Changing a minibinder at its interface with a DUF1033 family protein

The target was a DUF1033 family protein with this sequence: MYEVITIRTEYEGWWLFDDLWDYVTELNRFSTLEETEIYYNEQLNKLRKKFKNELVGKYNIHAFYNNCELIYCEDCDDDIQIFHSLIVFKDKQVITMEL

The starting design was a minibinder of 92 residues: SAAPVKYVAGPILPRLMKEARKAGSPDAKAFLELLKEMMEVVKTENVTLEELREFLMKAAEEVLGPELRKKMKAKIEKMIKGGEEELALRAQ

Backbone model:
């Protein structure tokens, strides 16, 4: 079973911190890789229209952000960039999408 | 080979601060204060990933009780490994 998620976090999604599932903003499940790839590419296009900036990191995970979407971290005494990252899992294991 | 630590300290330090605040014990609060000091250092000085690792491990060893120390050192090792991978990726 494939899961395509978008997470909204204070870090790029490829860090894969253990609480990432608490920050899921969109989730879809598919039984085949083909269905998953179609949806994944649709989501990439959607996120590219919504966000000005895009980074790609480990596992070919894409993280999107707008410079103005920040959250104040009182312990840091500074603002932290908010990222929206698209991640794909197969059977709860992160997988790399080549497209 | 010496990509700025700022690309990895931003995910690492706030995460550790959140964990320390969540634990809330006197030793965790002492650790949190050391993390705040390191955050200020990273903002103003060139710090290497190895220097960050050394600081974090020493801080955990010096101020945390045995159980929280073990958990934090494990988290620090994992995050530093992730940071090494991130910096290697950006160097390409």
């Amino acid at each position: 079973m494939y899961e395509v998620i978008t997470i909204r976090t204070e870090y790029e999604g490829w860090w894969l911190f253990d609480d990432l599932w608490d920050y899921v903003t969109e989730l879809n499940r598919f039984s085949t890789l083909e269905e998953t790839e179609i949806y994944y590419n649709e989501q990439l296009n959607k996120l590219r229209k919504k966000f000005k900036n895009e980074l790609v990191g480990k596992y070919n995970i894409h993280a999107f952000y707008n410079n103005c979407e920040l959250i104040y971290c009182e312990d840091c005494d500074d603002d932290i960039q908010i990222f929206h990252s698209l991640i794909v899992f197969k059977d709860k294991q992160v997988i790399t999408m080549e497209l | 080979s010496a990509a700025p630590v700022k690309y990895v300290a931003g995910p690492i330090l706030p995460r550790l601060m959140k964990e320390a605040r969540k634990a809330g014990s006197p030793d965790a609060k002492a650790f949190l204060e050391l993390l705040k000091e390191m955050m200020e250092v990273v903002k103003t000085e060139n710090v290497t990933l190895e220097e960050l690792r050394e600081f974090l491990m020493k801080a955990a060893e010096e101020v945390l009780g045995p159980e929280l120390r073990k958990k934090m050192k494990a988290k620090i090792e994992k995050m530093i490994k992730g940071g090494e991978e991130e910096l290697a990726l950006r160097a390409q």

All structures and binding outcomes described here were predicted by computation, and none was measured.

The first step made the change R21E in helix 1 of the starting design, which served as the template, and the variant ranked worse. Binder Arg21 had formed a salt bridge with target Asp75. Glutamate put a negative charge beside that same carboxylate, so an attraction probably became a repulsion. The template kept its arginine.

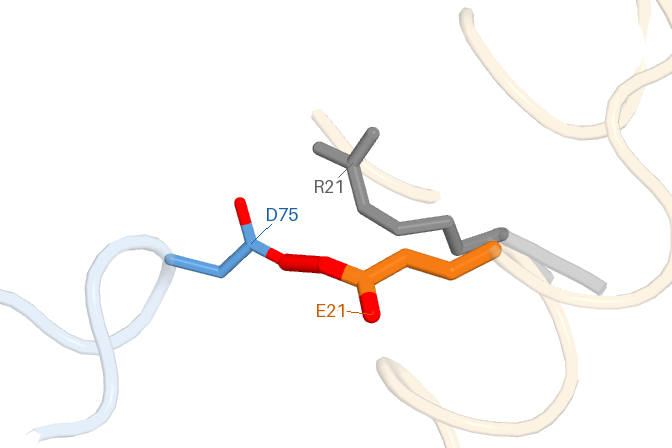
The R21E change is shown with target Asp75, with the old side chain in gray, the new one in orange and the target in blue. The close-ups each come from a single predicted structure, whose polar contacts are dashed; the text counts only contacts that most of the models share.

The next step combined R21Y with E85L in helix 4, and the result ranked far worse. In the template, binder Arg21 paired with target Asp75, and binder Glu85 with target Lys58. The variant could not be placed reliably on the target, so its contacts were unknown. Losing two salt bridges at once was a plausible cause, but the share of each change could not be separated, and neither was kept.

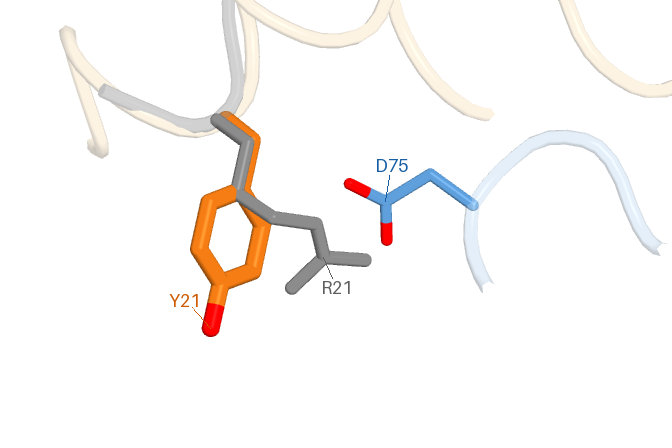
The R21Y change is shown with target Asp75.

With K43R, in helix 2, the design ranked about the same. Binder Lys43 had made hydrogen bonds to the backbone of target Cys76 and Asp77 and a salt bridge with target Asp78. Arginine retained the Cys76 bond and the salt bridge, which suggested that either long, positive side chain could serve here. The template was left as it was.

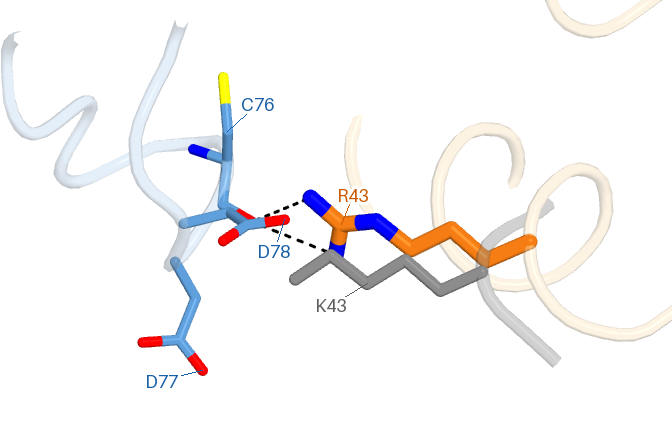
The K43R change is shown with target Cys76, Asp77 and Asp78.

The pair L32M and L89F ranked worse. In helix 2, binder Met32 rested against target Asp75 as leucine had. In helix 4, binder Leu89 had only grazed target Lys58, whereas the larger phenylalanine lay against both Gly57 and Lys58. Elsewhere, however, binder Pro11 lost contact with target Phe17, and binder Lys36 lost its salt bridge with target Asp75. These losses may have outweighed the added packing, and both changes were dropped.

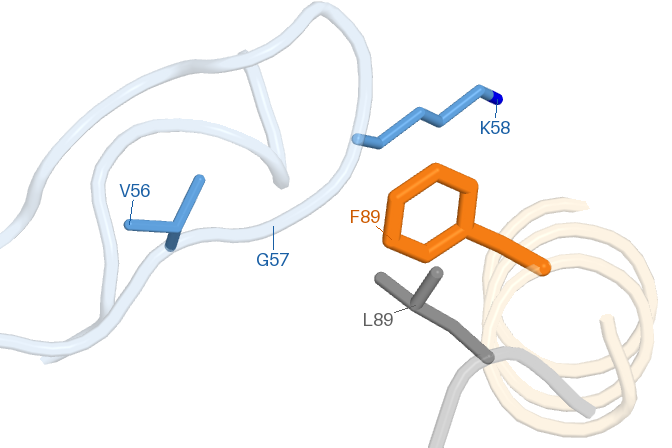
The L89F change is shown with target Val56, Gly57 and Lys58.

A variant carrying P11G and L89S ranked far worse and was discarded. No dependable model of its complex emerged. Binder Pro11, in helix 1, had sat against target Trp15 and Phe17, while binder Leu89 had made only a marginal contact. Glycine offers aromatic rings no side chain and makes a helix more flexible, so it was the likelier cause, although it was not tested alone.

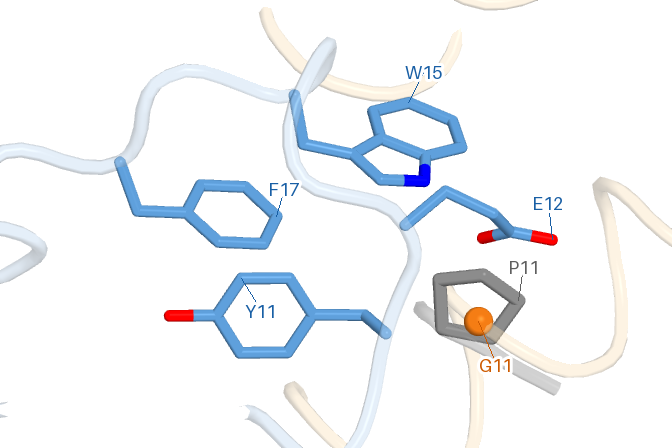
The P11G change is shown with target Tyr11, Glu12, Trp15 and Phe17.

The single change K36L, in helix 2, ranked far worse. Binder Lys36 had both lain along target Asp75 and formed a salt bridge with it, and leucine preserved only the packing. Helix 1 also lost contacts: binder Pro11 with target Phe17, binder Pro14 with target Ile80, and binder Met17 with target Cys76. The cost could therefore have come from a wider disturbance of the fit as well as from the missing charge. Lysine stayed.

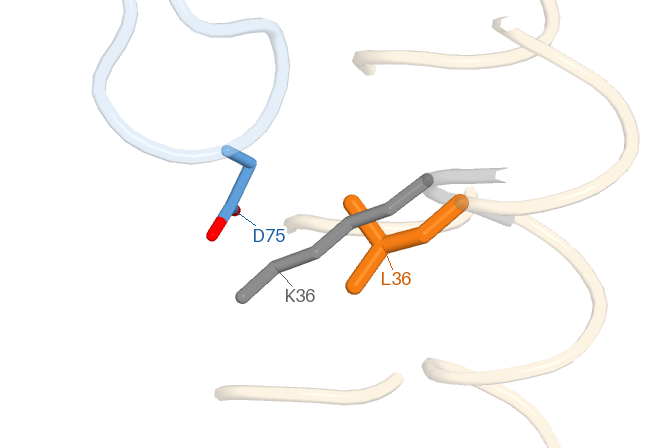
The K36L change is shown with target Asp75.

The following step introduced P14R and R15Q in helix 1, and the design ranked far better. Binder Pro14 had touched target Cys76 and Ile80. Arginine held those contacts and also reached target Glu10, forming a salt bridge with its side chain and a hydrogen bond to its backbone. Binder Gln15 gave up the salt bridge that Arg15 had made with target Asp19, but stayed against target Phe17 and added target Tyr11. New salt bridges joined binder Lys18 to target Asp19 and binder Lys75 to target Asp18, although binder Met17 and Met39 lost contact with target Cys76.

Arginine seemed suited to position 14 because its hydrocarbon stem can cover nonpolar groups while its tip meets an acid. Replacing a proline may also have steadied the helix. Neither change was tested alone, so the credit belonged to the pair, and both entered the new template.

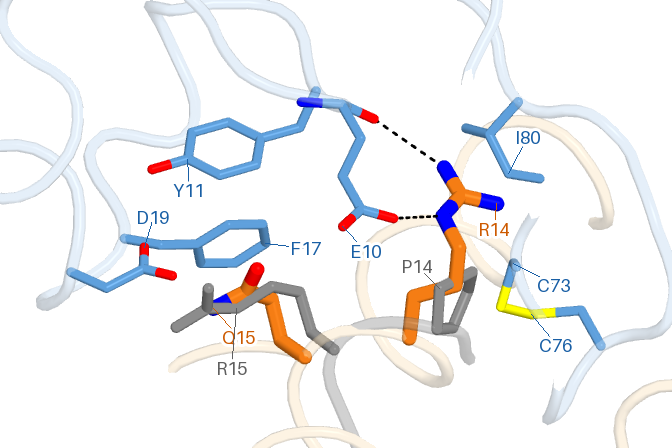
The P14R and R15Q changes are shown with target Glu10, Tyr11, Phe17, Asp19, Cys73, Cys76 and Ile80.

On this template, K75I together with L89N ranked worse. Both positions lay in helix 4, where binder Lys75 had paired with target Asp18 and binder Leu89 had leaned on target Lys58. Neither replacement kept a lasting contact, and the hydrogen bond from binder Lys18 to target Tyr23 also disappeared. The variant apparently gave up interactions for nothing in return, and it was set aside.

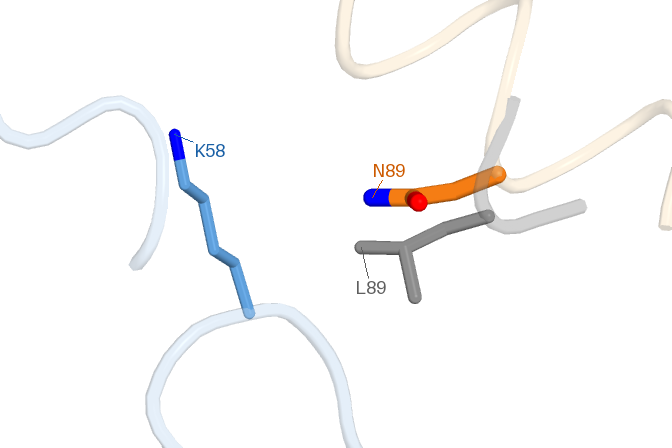
The L89N change is shown with target Lys58.

Next came V8R and I12L in helix 1, a combination that ranked far worse. Binder Val8 and Ile12 had both nestled against target Trp15. Leu12 still did, but Arg8 left the ring for a salt bridge with target Glu12. Binder Glu86 also lost its hydrogen bond to target Trp14. A new charge pair was evidently no guarantee of improvement, perhaps because close nonpolar contact with the tryptophan mattered more. The altered shape at position 12 could also have contributed, and neither change was retained.

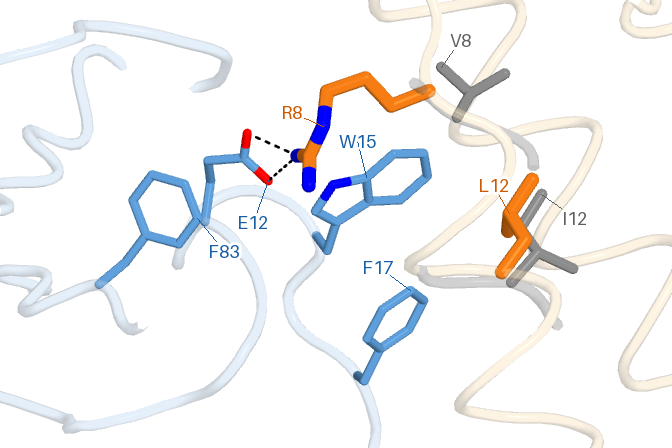
The V8R and I12L changes are shown with target Glu12, Trp15, Phe17 and Phe83.

The K36M variant ranked about level with the template and was not adopted. Binder Met36 lay against target Asp75 without the salt bridge of lysine, and binder Leu32 lost its contact with that aspartate. The charge at position 36 thus appeared dispensable in this template. Methionine is long and unbranched like lysine, which might explain why it fared better than leucine, although leucine had been tried on the earlier template.

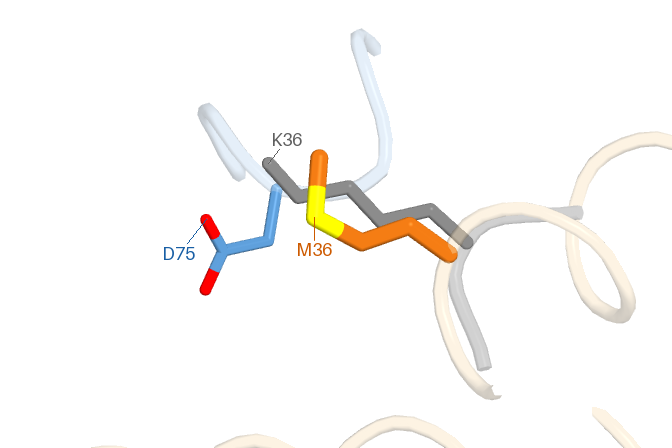
The K36M change is shown with target Asp75.

At the same position, K36N ranked worse. The short, polar asparagine scarcely reached target Asp75, giving up most of the packing as well as the salt bridge. Taken together, the substitutions suggested that binder position 36 needed reach and flexibility more than charge. Lys36 remained in the template.

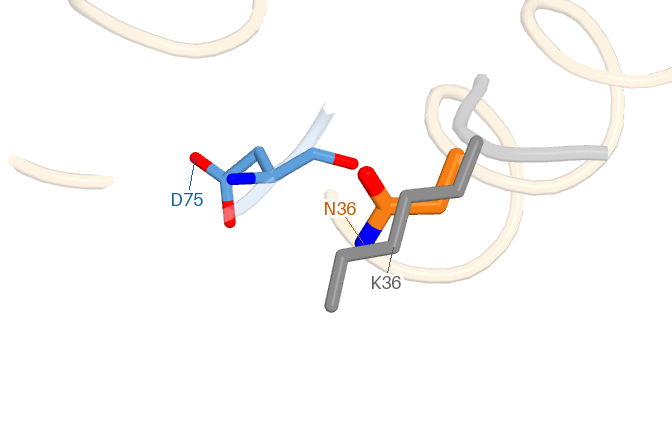
The K36N change is shown with target Asp75.

The change E40H, in helix 2, left the ranking essentially unchanged. Binder Glu40 had only brushed target Cys76, and histidine found no consistent partner. Binder Lys43 regained a salt bridge with target Asp78, without evident benefit. Position 40 seemed peripheral to the interface, and the change was not carried forward.

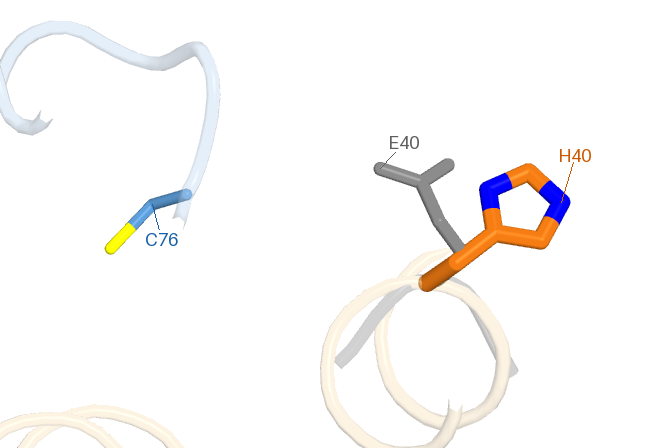
The E40H change is shown with target Cys76.

With P11V, in helix 1, the design ranked better. Binder Val11 preserved the contacts of proline with target Trp15 and Phe17 and added target Tyr11, so that it met three aromatic side chains. Nearby, binder Tyr7 gained a hydrogen bond and packing with target Glu12, and binder Arg14 reached target Cys73. In exchange, binder Gln15 lost target Tyr11 and binder Leu32 lost target Asp75. Valine probably filled the aromatic patch more fully, and unlike proline it has a backbone amide hydrogen to offer a helix. This reading also fitted the poor result of the variant with glycine here. The P11V design became the template.

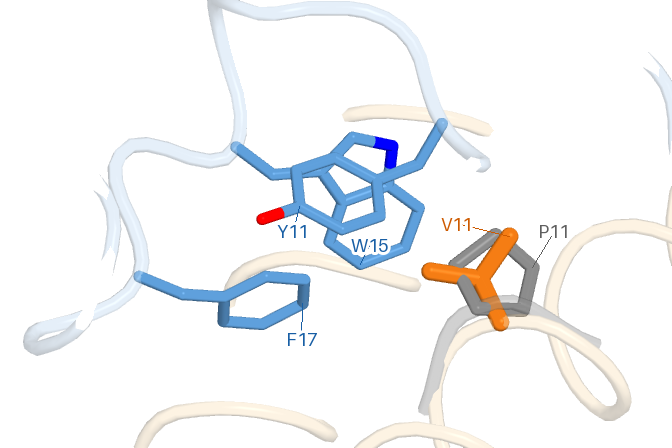
The P11V change is shown with target Tyr11, Trp15 and Phe17.

The next step, E86D in helix 4, ranked about the same as the new template. Binder Glu86 had formed a hydrogen bond with target Trp14 and lain against Trp14 and Trp15, but it also sat near the negative charge of target Glu12. The shorter aspartate kept only the hydrogen bond. Lost packing and relieved repulsion may have cancelled, and glutamate was retained.

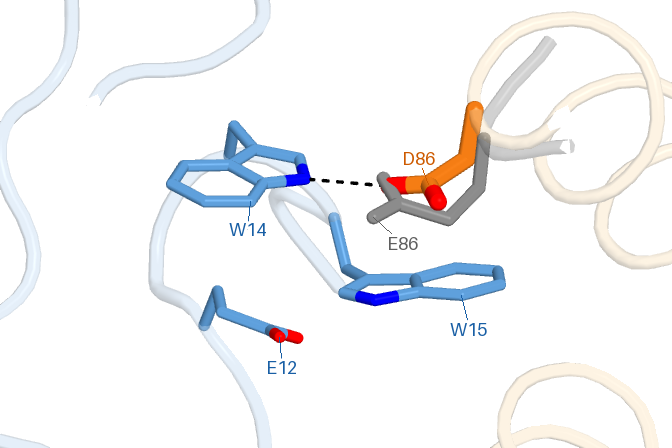
The E86D change is shown with target Glu12, Trp14 and Trp15.

Making Y7H and L89I together produced no clear change in rank. In helix 1, binder His7 reproduced the hydrogen bond and packing of tyrosine with target Glu12 and added target Phe83. Binder Leu89 had touched target Gly57, whereas Ile89 had no persistent contact. Binder Lys78 also lost a salt bridge with target Asp18, and binder Glu86 its contact with target Trp15. The gains and losses seemed small or balanced, and the template stood.

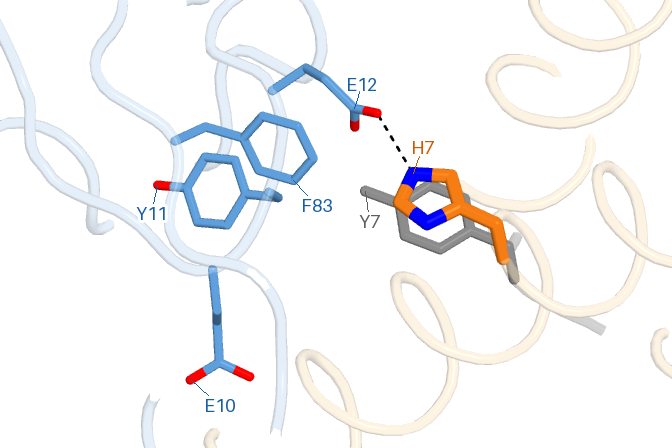
The Y7H change is shown with target Glu10, Tyr11, Glu12 and Phe83.

On its own, L89I also ranked about the same. The contact made by binder residue 89 shifted from target Gly57 to Lys58, and binder Glu86 no longer sat close to target Glu12. Either aliphatic side chain appeared acceptable beside this target strand, and leucine stayed.

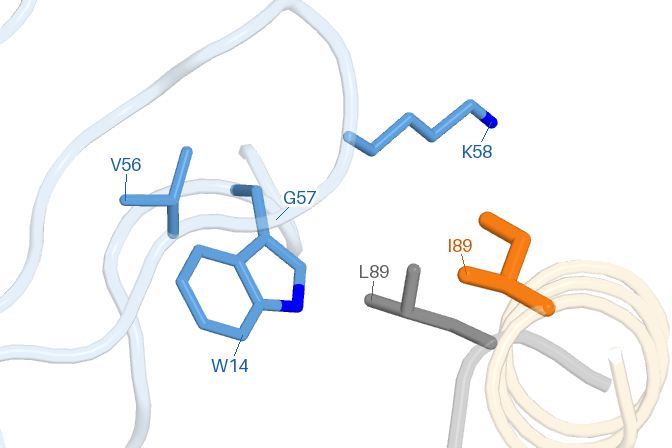
The L89I change is shown with target Trp14, Val56, Gly57 and Lys58.

The R21K variant ranked on a par with the template. Binder Lys21 formed the salt bridge with target Asp75 just as arginine had. Set beside the poorer results for glutamate and for the pair that included tyrosine, this suggested that positive charge mattered more than the group carrying it. The change was not taken up.

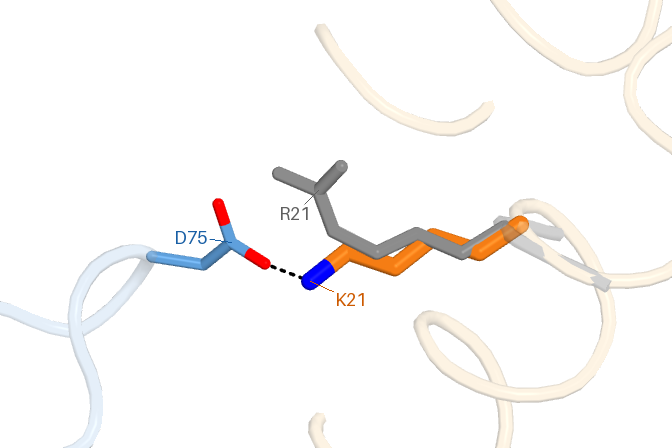
The R21K change is shown with target Asp75.

Tested alone, Y7H ranked about the same and was not kept. Binder His7 again held target Glu12 and gained target Phe83, while binder Lys43 gained a hydrogen bond to the backbone of target Asp77. Binder Lys78 again lost target Asp18, and binder Glu86 lost target Trp15. Histidine therefore seemed to trade one set of contacts for another of similar worth.

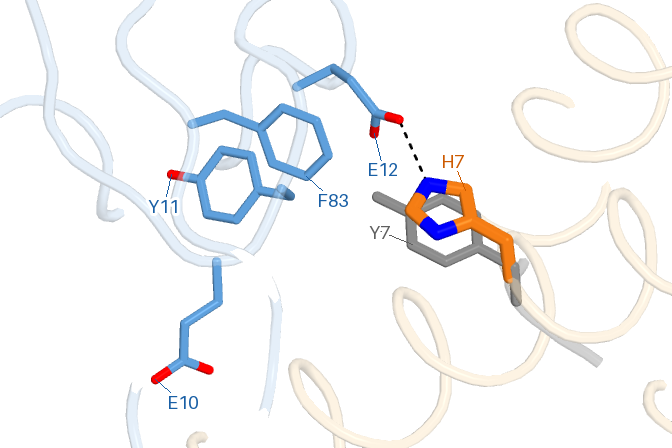
The Y7H change is shown with target Glu10, Tyr11, Glu12 and Phe83.

The best design overall carried P11V, P14R and R15Q. It ranked far better than the starting design, and its interface was predicted with confidence. Its sequence was: SAAPVKYVAGVILRQLMKEARKAGSPDAKAFLELLKEMMEVVKTENVTLEELREFLMKAAEEVLGPELRKKMKAKIEKMIKGGEEELALRAQ

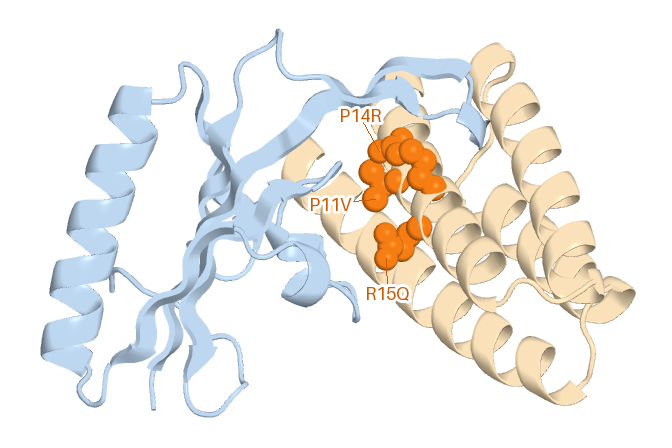
The whole final complex is shown with the target in pale blue, the binder in pale orange and the side chains that differ from the start as orange spheres.

The predictions favored a binder that covered the target's aromatic patch with nonpolar side chains and met its many acids with positive ones. On helix 1, binder Val8, Val11 and Ile12 covered target Trp15, with Val11 extending to target Tyr11 and Phe17. Binder Arg14 and Gln15 were favored as a pair. In the final model the arginine lay across target Cys73, Cys76 and Ile80 and made a hydrogen bond to the backbone of target Glu10, while the glutamine met target Phe17 and Asp19. From helix 4, binder Met79 touched target Phe17, and either glutamate or aspartate at binder position 86 supplied a hydrogen bond with target Trp14.

Around this core, the models favored arginine or lysine at binder position 21 and a long, unbranched side chain at position 36, both facing target Asp75. Further salt bridges, whose separate worth was not tested, linked binder Lys18 to target Glu10 and Asp19, binder Lys75 and Lys78 to target Asp18, binder Glu85 to target Lys58, and binder Arg90 to target Glu12. The binder tolerated histidine at 7 or 40, arginine at 43 and isoleucine at 89. The predictions argued against an acid at 21 and against leucine or asparagine at 36. Less certainly, because the evidence came from paired changes, they also disfavored arginine at 8, glycine at 11, an aromatic or small polar residue at 89, and removal of the charges at 21, 75 or 85.